Designing an antibody Fv against a MerR-family regulator

The target was a bacterial DNA-binding transcriptional regulator of the MerR family: MEYTIRQVAEMVDLTTYTLRYYEKEGLLPFIERNEHGNRIFKDNDIEWVQLVCCLRDTGMPIAEIKDYVDLCRVGDETTEQRRQIILEHKLKVEQKIEKMKQSLVKINKKLKCYNNLTIKEETDVCNPNYKIND

The starting Fv, numbered sequentially along each chain: VH: QVQLVQSGAEVKKPGASVKVSCKASGYNITRHAVNWMRQAPGQGLEWMGWIDEMIEKITYADKFQGRVTFTLDTSISTAYMELSRLRSDDTAVYYCAREKGQHINISGLAIWGQGTLVTVSS VL: DVVMTQSPLSLPVTLGQPASISCRSSQSLVDDYGYTELHWYLQKPGQSPQLLIYEVSNRFSGVPDRFSGSGSGTDFTLKISRVEAEDVGVYYCMQFLEEPITFGQGTKLEIK

The two are predicted to dock like this:
């Protein structure tokens, strides 16, 4: 399938400016031109864009994504380097997930306080300001 | 459903700073650049710059370089424009806008906030 | 910077008559993907600007078909086939190709 930049932007919920910027900065290395000289996206280009979006959504800096893309352009001799980049990023994402899970435990505990609140309590017992003054 | 809602009008003295908020709803604010424009009373539209999280880029128009800062708080889906060292000629309505429409991916500024009047007077 | 020049700047029109607004850019607005980054806006009294025409000739959602855009390269035209009272306001062209993003000076359309 061949896609215009507008179709790709709709598919991945980005702007055409963002996609042009990604191409300009070398993050989308294999974009071809049609018979009119206009750039077109193919199925594997969509996979590249989706990967870039995933890495951006999970916090990988553009400079690091570009390093990964540059290693992909070199070929098989960089497979281990590319694996290490993805592994290190995975570990960072897992750390963020664990931190969020720990925060959620605290949030659930506070919510349980409010869910157990009775009408007859004299103070705002789930409010730290009141507990501190007792 | 996609909309941008700005903070209320402000009155400031020369030399102060102002921070205008622009809250996005109906979409992920990180996916589309937030543009900032202003319009002085009786004047045309002037682009101040933009912030785009997906490309890690902030651009300030030269006229505002050094006085304006754009930030995003993704946890509350809100963009901010802060303009410092205000002068009387900074009196204007300030707008945020984004490129994509409600259901159509287009170029151009399709969704605009309602505007925030900032008045700078001694 | 890309300079956007509109004419006329003031446009009094009789209800039901056509109106035409010209916009000229100081350089070509065609990008390297083949799109022309020229857009038209209407700012009605007391409102935010609203997108009318994107990429020269495409009407935005909800824009009546009496509005049409045309042009190429550096010369662009917005036409209203029959002006209605609700069309009163200031019309802007905008280029979205090069930073800084720039607007024309505006054309104030009034019913005479």
């Amino acid at each position: 399938m061949e896609y215009t930049i507008r179709q790709v932007a709709e598919m991945v919920d980005l702007t055409t400016y963002t996609l042009r910027y990604y191409e300009k900065e070398g993050l989308l290395p294999f974009i071809e031109r049609n018979e009119h000289g206009n750039r077109i996206f193919k199925d594997n280009d969509i996979e590249w864009v989706q990967l870039v979006c995933c890495l951006r959504d999970t916090g990988m800096p553009i400079a690091e994504i570009k390093d990964y893309v540059d290693l992909c352009r070199v070929g098989d001799e960089t497979t281990e380097q590319r694996r290490q980049i993805i592994l290190e990023h995975k570990l960072k994402v897992e750390q963020k997930i664990e931190k969020m899970k720990q925060s959620l435990v605290k949030i659930n505990k506070k919510l349980k306080c409010y869910n157990n609140l009775t009408i007859k309590e004299e103070t705002d017992v789930c409010n730290p300001n009141y507990k501190i003054n007792d | 459903q996609v909309q941008l809602v700005q903070s209320g009008a402000e009155v400031k003295k020369p030399g102060a700073s102002v921070k205008v908020s622009c809250k996005a709803s109906g979409y992920n604010i990180t996916r589309h650049a937030v543009n900032w424009m202003r319009q002085a009373p009786g004047q045309g539209l002037e682009w101040m710059g933009w912030i785009d999280e997906m490309i890690e880029k902030i651009t300030y128009a030269d006229k505002f370089q050094g006085r304006v800062t754009f930030t995003l708080d993704t946890s509350i889906s809100t963009a901010y424009m802060e303009l410092s060292r205000l002068r009387s000629d900074d009196t204007a309505v300030y707008y945020c806008a984004r490129e994509k429409g409600q259901h159509i991916n287009i170029s151009g500024l399709a969704i605009w906030g309602q505007g925030t009047l900032v008045t700078v007077s001694s | 910077d890309v300079v956007m020049t509109q004419s006329p700047l003031s446009l009094p029109v009789t209800l039901g008559q056509p109106a035409s607004i010209s916009c000229r850019s100081s350089q070509s607005l065609v990008d390297d993907y083949g799109y022309t980054e020229l857009h038209w806006y209407l700012q009605k009294p007391g409102q935010s600007p609203q997108l009318l025409i994107y990429e020269v000739s495409n009407r935005f959602s909800g824009v009546p078909d009496r509005f049409s855009g045309s042009g190429s390269g550096t010369d662009f035209t917005l036409k209203i086939s029959r002006v209605e009272a609700e069309d009163v306001g200031v019309y802007y062209c905008m280029q979205f190709l090069e930073e800084p993003i720039t607007f024309g000076q505006g054309t104030k359309l009034e019913i005479k």

Nothing was measured in a lab: every structure and every outcome here was a computer prediction.

1. The first mutation was heavy-chain H32→R, in CDR-H1, where histidine hydrogen-bonded to target D13 and rested against target T15. Compared with the starting Fv, the variant was predicted to be better, and it became the working design. Arginine formed a salt bridge with target D13 and a hydrogen bond to its backbone. That grip probably outweighed the contacts that heavy-chain K100 and N105 gave up.

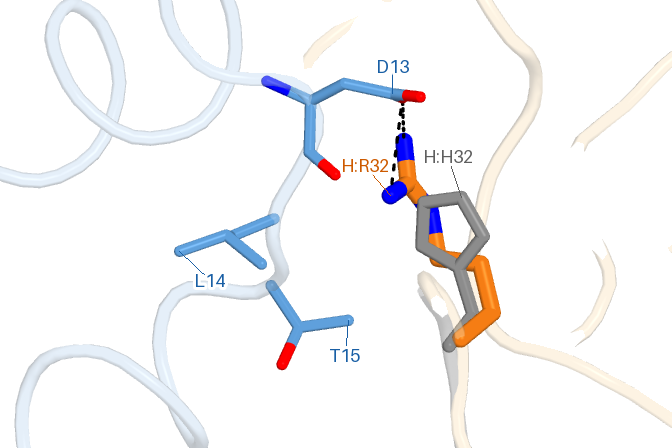
Heavy-chain H32→R, with the old side chain in gray, the new one in orange, and target D13, L14 and T15 in blue. Only one of the repeated predictions is pictured each time, with dashes for its possible hydrogen bonds; the text counts only contacts that most of the models share.

2. Next came heavy-chain E56→I + light-chain E37→S. The heavy-chain glutamate, in CDR-H2, had salt-bridged target R56, packed against target P61 and I62, and hydrogen-bonded to the latter's backbone. The light-chain glutamate, in CDR-L1, had paired with target R20. Computed binding was greatly weakened relative to the working design. The Fv could not be placed reliably, so there were no new contacts to interpret. Removing acids that faced arginines was a plausible cause.

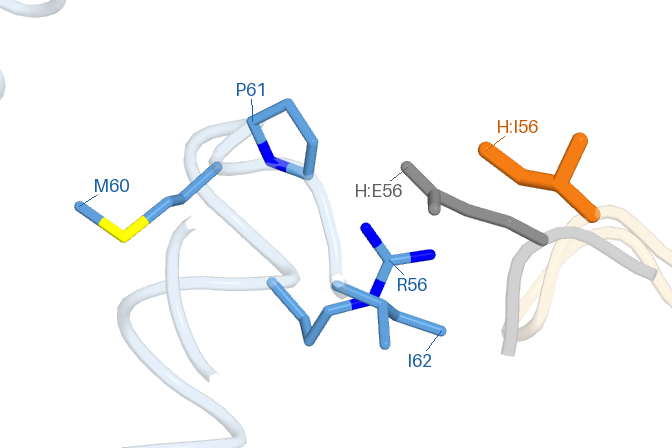
Heavy-chain E56→I, with target R56, M60, P61 and I62.

3. Light-chain D32→L replaced a CDR-L1 aspartate that lay against target R39 and formed a salt bridge with it. When binding was evaluated, the mutation was predicted to hurt. Leucine only grazed target R33 and R39, and heavy-chain K57 lost its hydrogen bond to target Y17. This basic patch seemed to prefer a negative charge to a hydrocarbon.

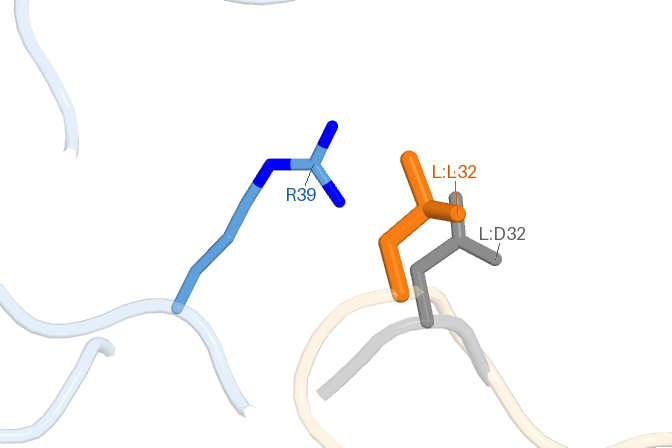
Light-chain D32→L, with target R39.

4. Heavy-chain K57→Y changed the CDR-H2 lysine that hydrogen-bonded to target Y17. The variant was expected to bind less avidly than the working design. The new tyrosine found no lasting partner, and light-chain E99 also lost its bond to target Y17. A rigid ring apparently could not stand in for lysine's flexible reach.

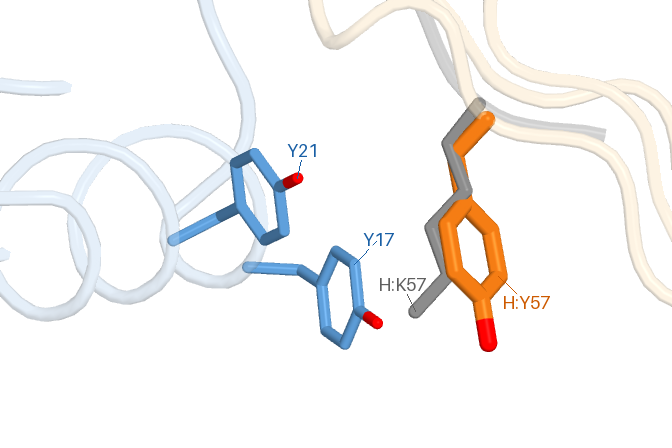
Heavy-chain K57→Y, with target Y17 and Y21.

5. This round combined heavy-chain I55→L + light-chain D31→G. The CDR-H2 isoleucine sat among target Y17, T18, Y21 and Y22, while the CDR-L1 aspartate paired with target R20. Against the working design, the prediction came out worse. Leucine kept the same neighbors, but glycine lost the salt bridge. That loss was the most visible explanation, although a poorer leucine fit could not be excluded.

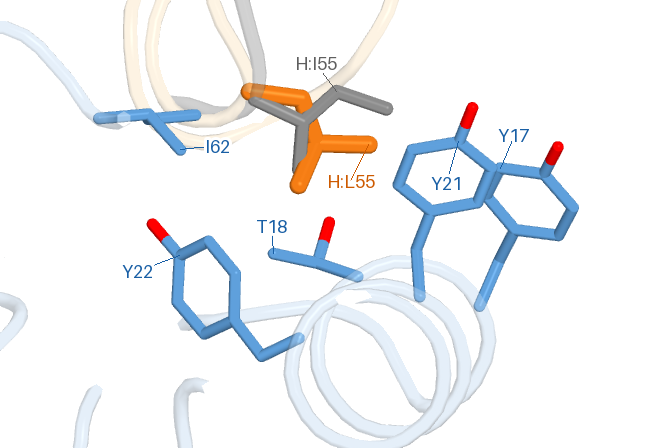
Heavy-chain I55→L, with target Y17, T18, Y21 and Y22.

6. Heavy-chain M54→Q + light-chain Y33→D followed. The methionine had leaned on target L14, its backbone hydrogen-bonding to target Y22 and R56. The tyrosine had covered target I5, R20 and R39 and bonded to target E23. Predicted binding improved, and both mutations joined the working design. Glutamine kept methionine's contacts and added a side-chain hydrogen bond to target Y22. Aspartate still touched target I5 and now salt-bridged target R20 and R39. Either gain might have offset the losses, which included the light-chain E37 salt bridge and the bonds from heavy-chain R31 to the target backbone.

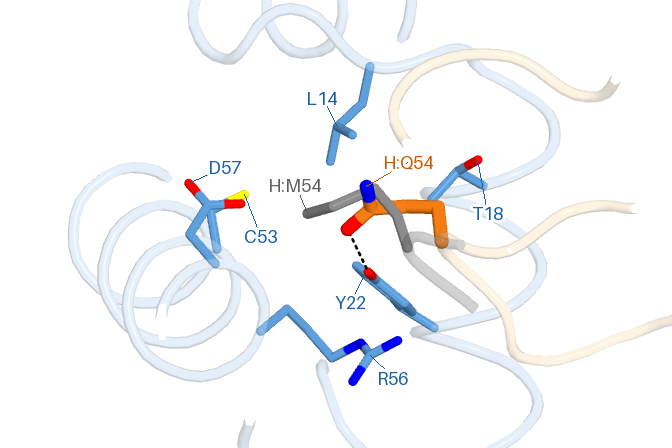
Heavy-chain M54→Q, with target residues including L14, Y22 and R56.

7. Heavy-chain I106→P altered a CDR-H3 residue with no consistent target contact. In the computed evaluation it neither helped nor hurt binding, and it was not kept. Proline just brushed target R6, while heavy-chain K100 came away from target T15. The position seemed to contribute little with either side chain.

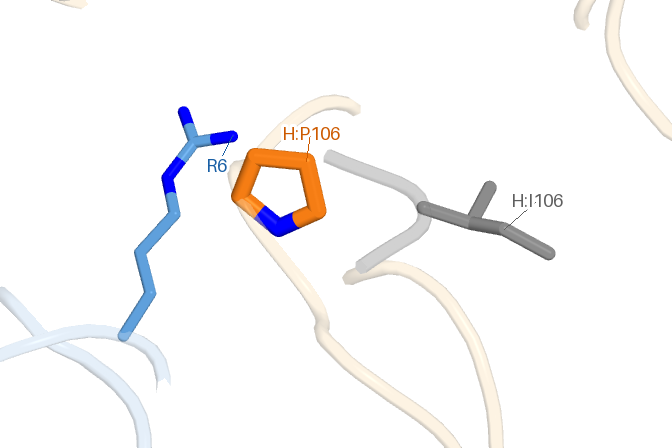
Heavy-chain I106→P near target R6, with the old binder laid onto the new pose.

8. Heavy-chain R32→S + E56→T + K57→S shortened a set of charged side chains. The arginine had held target D13 and T15, the glutamate target R56 and I62, and the lysine target Y17. The variant was predicted to bind less avidly than the working design. Heavy-chain S32 scarcely reached target T15, T56 offered target R56 only a hydrogen bond, and S57 made no stable contact. Heavy-chain R31 regained bonds to the target backbone, but these probably could not make up for the missing salt bridges.

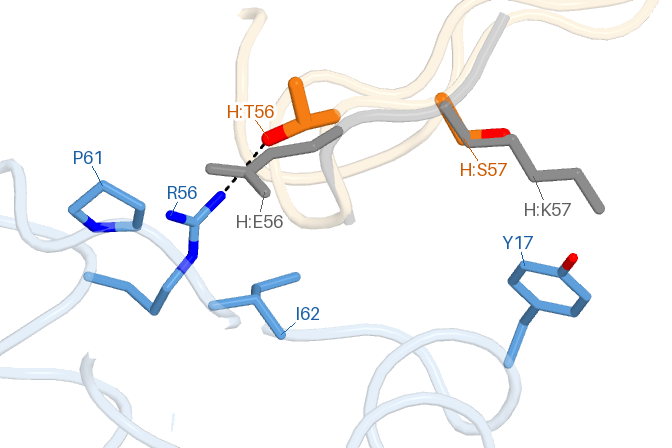
Heavy-chain E56→T + K57→S, with target Y17, R56, P61 and I62.

9. In heavy-chain R31→Y + Q54→S + I55→L, the outgoing arginine had paired with target D57, the glutamine had contacted target L14, Y22 and R56, and the isoleucine had nestled against the target's tyrosine-rich helix. The computed result was worse than for the working design. Tyrosine merely skimmed target D13, serine retained only the backbone hydrogen bonds, and leucine touched the same residues as isoleucine. Losing the salt bridge and glutamine's side-chain contacts likely mattered more than a new contact between heavy-chain N105 and target E10.

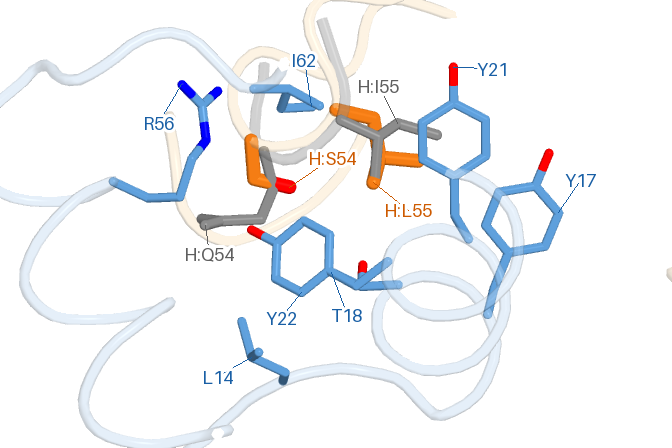
Heavy-chain Q54→S + I55→L, with target residues including L14, Y21, Y22 and R56.

10. Heavy-chain I55→L + E56→D came together with light-chain D32→L. The old residues had engaged, respectively, the target's tyrosine cluster, target R56 and I62, and target R39. Modelled binding fell sharply relative to the working design. Heavy-chain L55 kept its neighbors, and heavy-chain D56 salt-bridged target R56 and bonded to the backbone of target I62, though it no longer packed against them. Light-chain L32 again forfeited a salt bridge. That mutation had been unfavorable alone, and looser CDR-H2 packing may have deepened the drop.

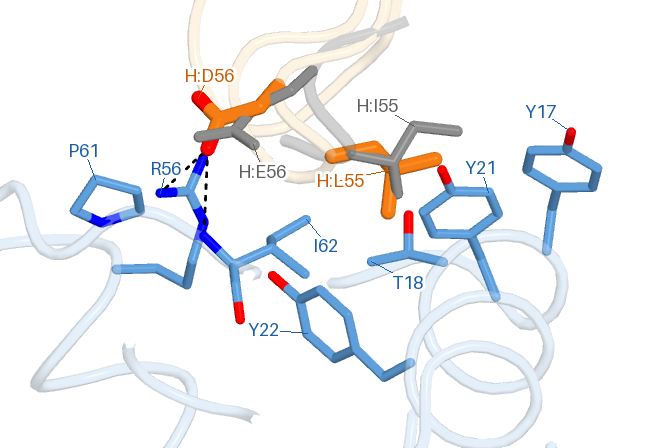
Heavy-chain I55→L + E56→D, with target residues including Y21, Y22, R56 and I62.

11. This round tried heavy-chain R32→H + light-chain D32→N + light-chain E55→S, replacing residues that salt-bridged target D13, R39 and R6, respectively. On evaluation, the combination was predicted to hurt binding. Histidine and serine kept their partners through hydrogen bonds, while asparagine made only glancing contacts around target R39. Heavy-chain K100 and N105 gained bonds to the target backbone, yet hydrogen bonds seemed a poor trade for charge pairs.

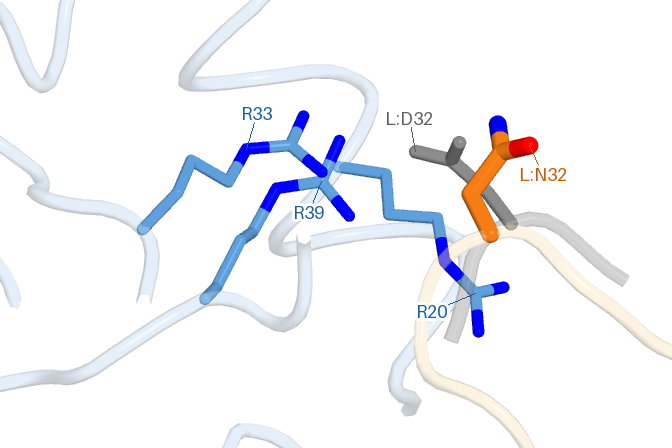
Light-chain D32→N, with target R20, R33 and R39.

12. Next was heavy-chain R31→K + light-chain Y35→F + light-chain F60→L. The arginine had paired with target D57, the CDR-L1 tyrosine had lain against target R6, and the CDR-L2 phenylalanine had no regular target contact. The variant was expected to bind more avidly than the working design, and it took over that role. Lysine preserved the salt bridge, light-chain F35 preserved the packing, and leucine stayed off the target. Heavy-chain R32 stopped touching target T15. The contacts did not explain the gain, and no single mutation could be credited.

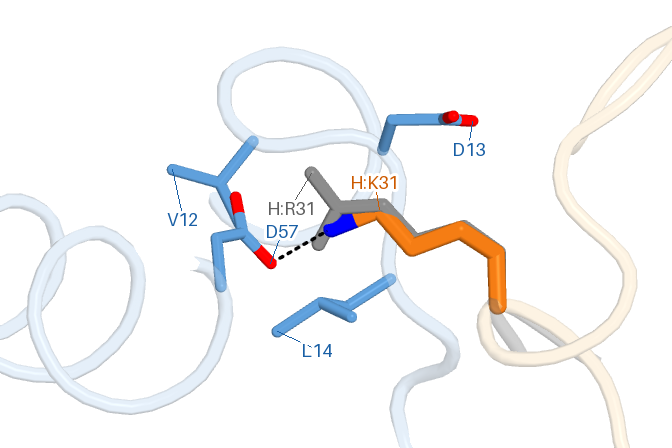
Heavy-chain R31→K, with target V12, D13, L14 and D57.

13. Heavy-chain R32→E + D52→P replaced the arginine gripping target D13 and a CDR-H2 aspartate that lightly touched target Y17 and T18. Set against the working design, the prediction was far worse. Glutamate put a negative charge beside target D13, and proline made no persistent contact. Heavy-chain E99 and K100 left target T15, and heavy-chain Q54 lost its backbone bond to target Y22, although light-chain D33 engaged target R39 more fully. Charge repulsion was a likely cause, perhaps compounded by proline distorting its loop.

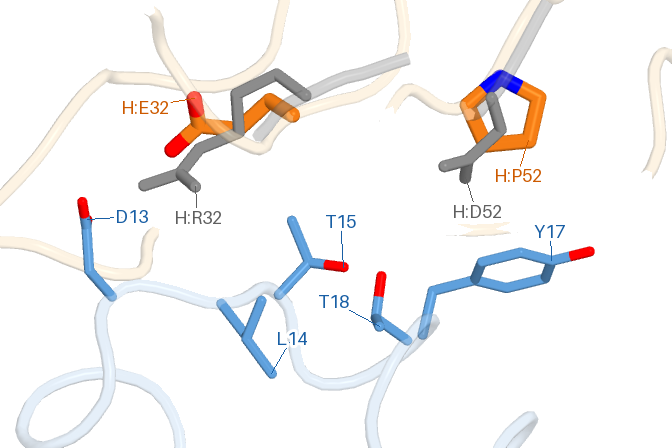
Heavy-chain R32→E + D52→P, with target D13, L14, T15, Y17 and T18.

14. Heavy-chain K31→Y + heavy-chain W50→F + light-chain F35→E changed the lysine paired with target D57, the CDR-H2 tryptophan against target Y17, and the ring against target R6. Predicted binding weakened relative to the working design. Tyrosine reduced the salt bridge to a hydrogen bond, and the smaller phenylalanine hardly reached target Y17. Glutamate gained a salt bridge with target R6, but any benefit was apparently outweighed.

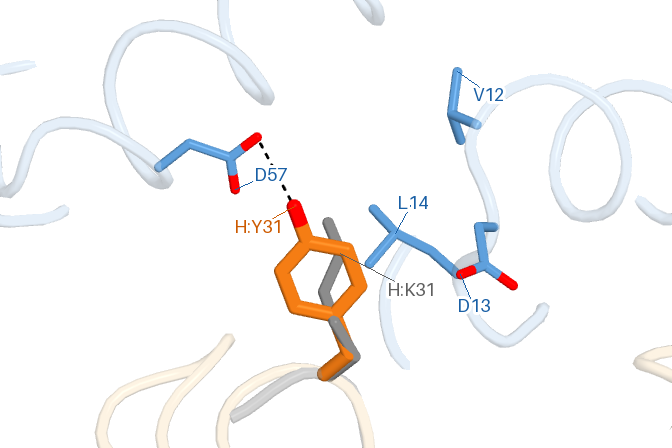
Heavy-chain K31→Y, with target V12, D13, L14 and D57.

15. Heavy-chain I55→W + light-chain D33→Q swapped the isoleucine among the target's tyrosines and the aspartate bridging target R20 and R39. Binding was evaluated for the pair and was predicted to suffer badly. No trustworthy placement of the Fv emerged. Tryptophan may have been too bulky, and glutamine lacked the charge to complement the arginines, but neither explanation could be checked against contacts.

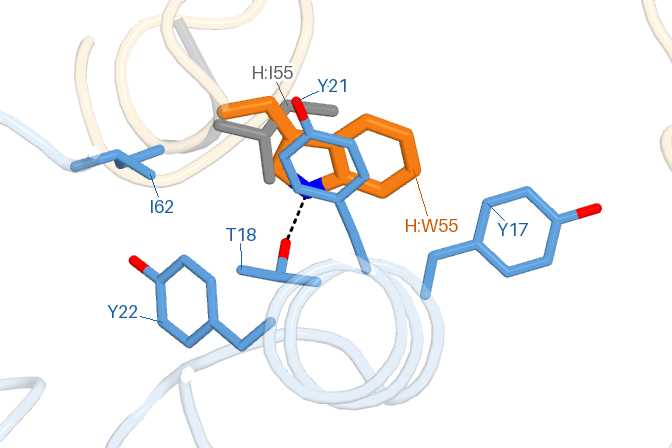
Heavy-chain I55→W, with target Y17, T18, Y21, Y22 and I62.

16. Heavy-chain Q102→K changed a CDR-H3 glutamine that had no settled contact with the target. The variant was expected to bind about as well as the working design and was not adopted. Lysine found no partner either, which probably explained why the added charge made so little difference.

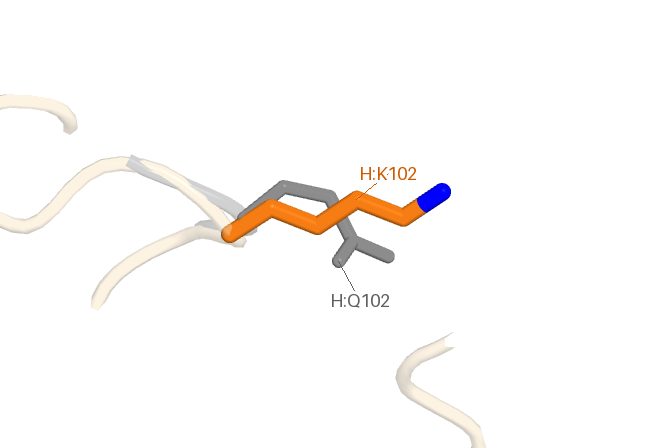
Heavy-chain Q102→K, with no target residue close enough to be drawn.

The best design was the one from round 12, carrying heavy-chain R31→K + H32→R + M54→Q and light-chain Y33→D + Y35→F + F60→L. It was predicted to be far better than the starting Fv, with moderate confidence in its modelled interface.

Its sequence: VH: QVQLVQSGAEVKKPGASVKVSCKASGYNITKRAVNWMRQAPGQGLEWMGWIDEQIEKITYADKFQGRVTFTLDTSISTAYMELSRLRSDDTAVYYCAREKGQHINISGLAIWGQGTLVTVSS VL: DVVMTQSPLSLPVTLGQPASISCRSSQSLVDDDGFTELHWYLQKPGQSPQLLIYEVSNRLSGVPDRFSGSGSGTDFTLKISRVEAEDVGVYYCMQFLEEPITFGQGTKLEIK

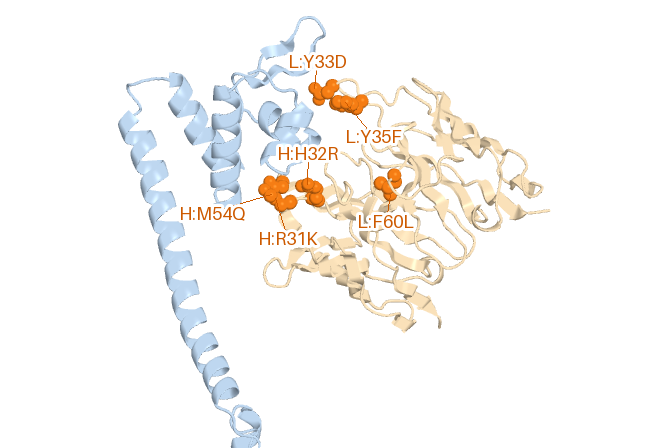
The final complex, with the target in pale blue, the binder in pale orange, and side chains that differ from the start as orange spheres.

Above all, the predictions favored matching the target's local charge. On the light chain, that meant aspartates at 31, 32 and 33 facing target R20, R33 and R39, with E55 and a ring at 35 beside target R6. On the heavy chain, it meant a positive residue at 31 for target D57, arginine at 32 for target D13, and glutamate at 56 to pair with target R56 and pack against target I62.

Around the target's tyrosine-rich helix, the predictions favored heavy-chain W50 against target Y17, a compact hydrophobic I55 on the heavy chain, and heavy-chain Q54, which could both touch target L14 and hydrogen-bond to target Y22. Lysine also beat tyrosine at heavy-chain 57, although it made no steady contact in the final model. The substitutions at heavy-chain 102 and 106 mattered little.

The predictions disfavored neutralizing the charge pairs, placing an acid beside target D13, and designs with proline at heavy-chain 52 or leucine or tryptophan at heavy-chain 55. Most of these lessons came from combined mutations, so the clearest preferences were those tested alone: heavy-chain R32, heavy-chain K57 and light-chain D32.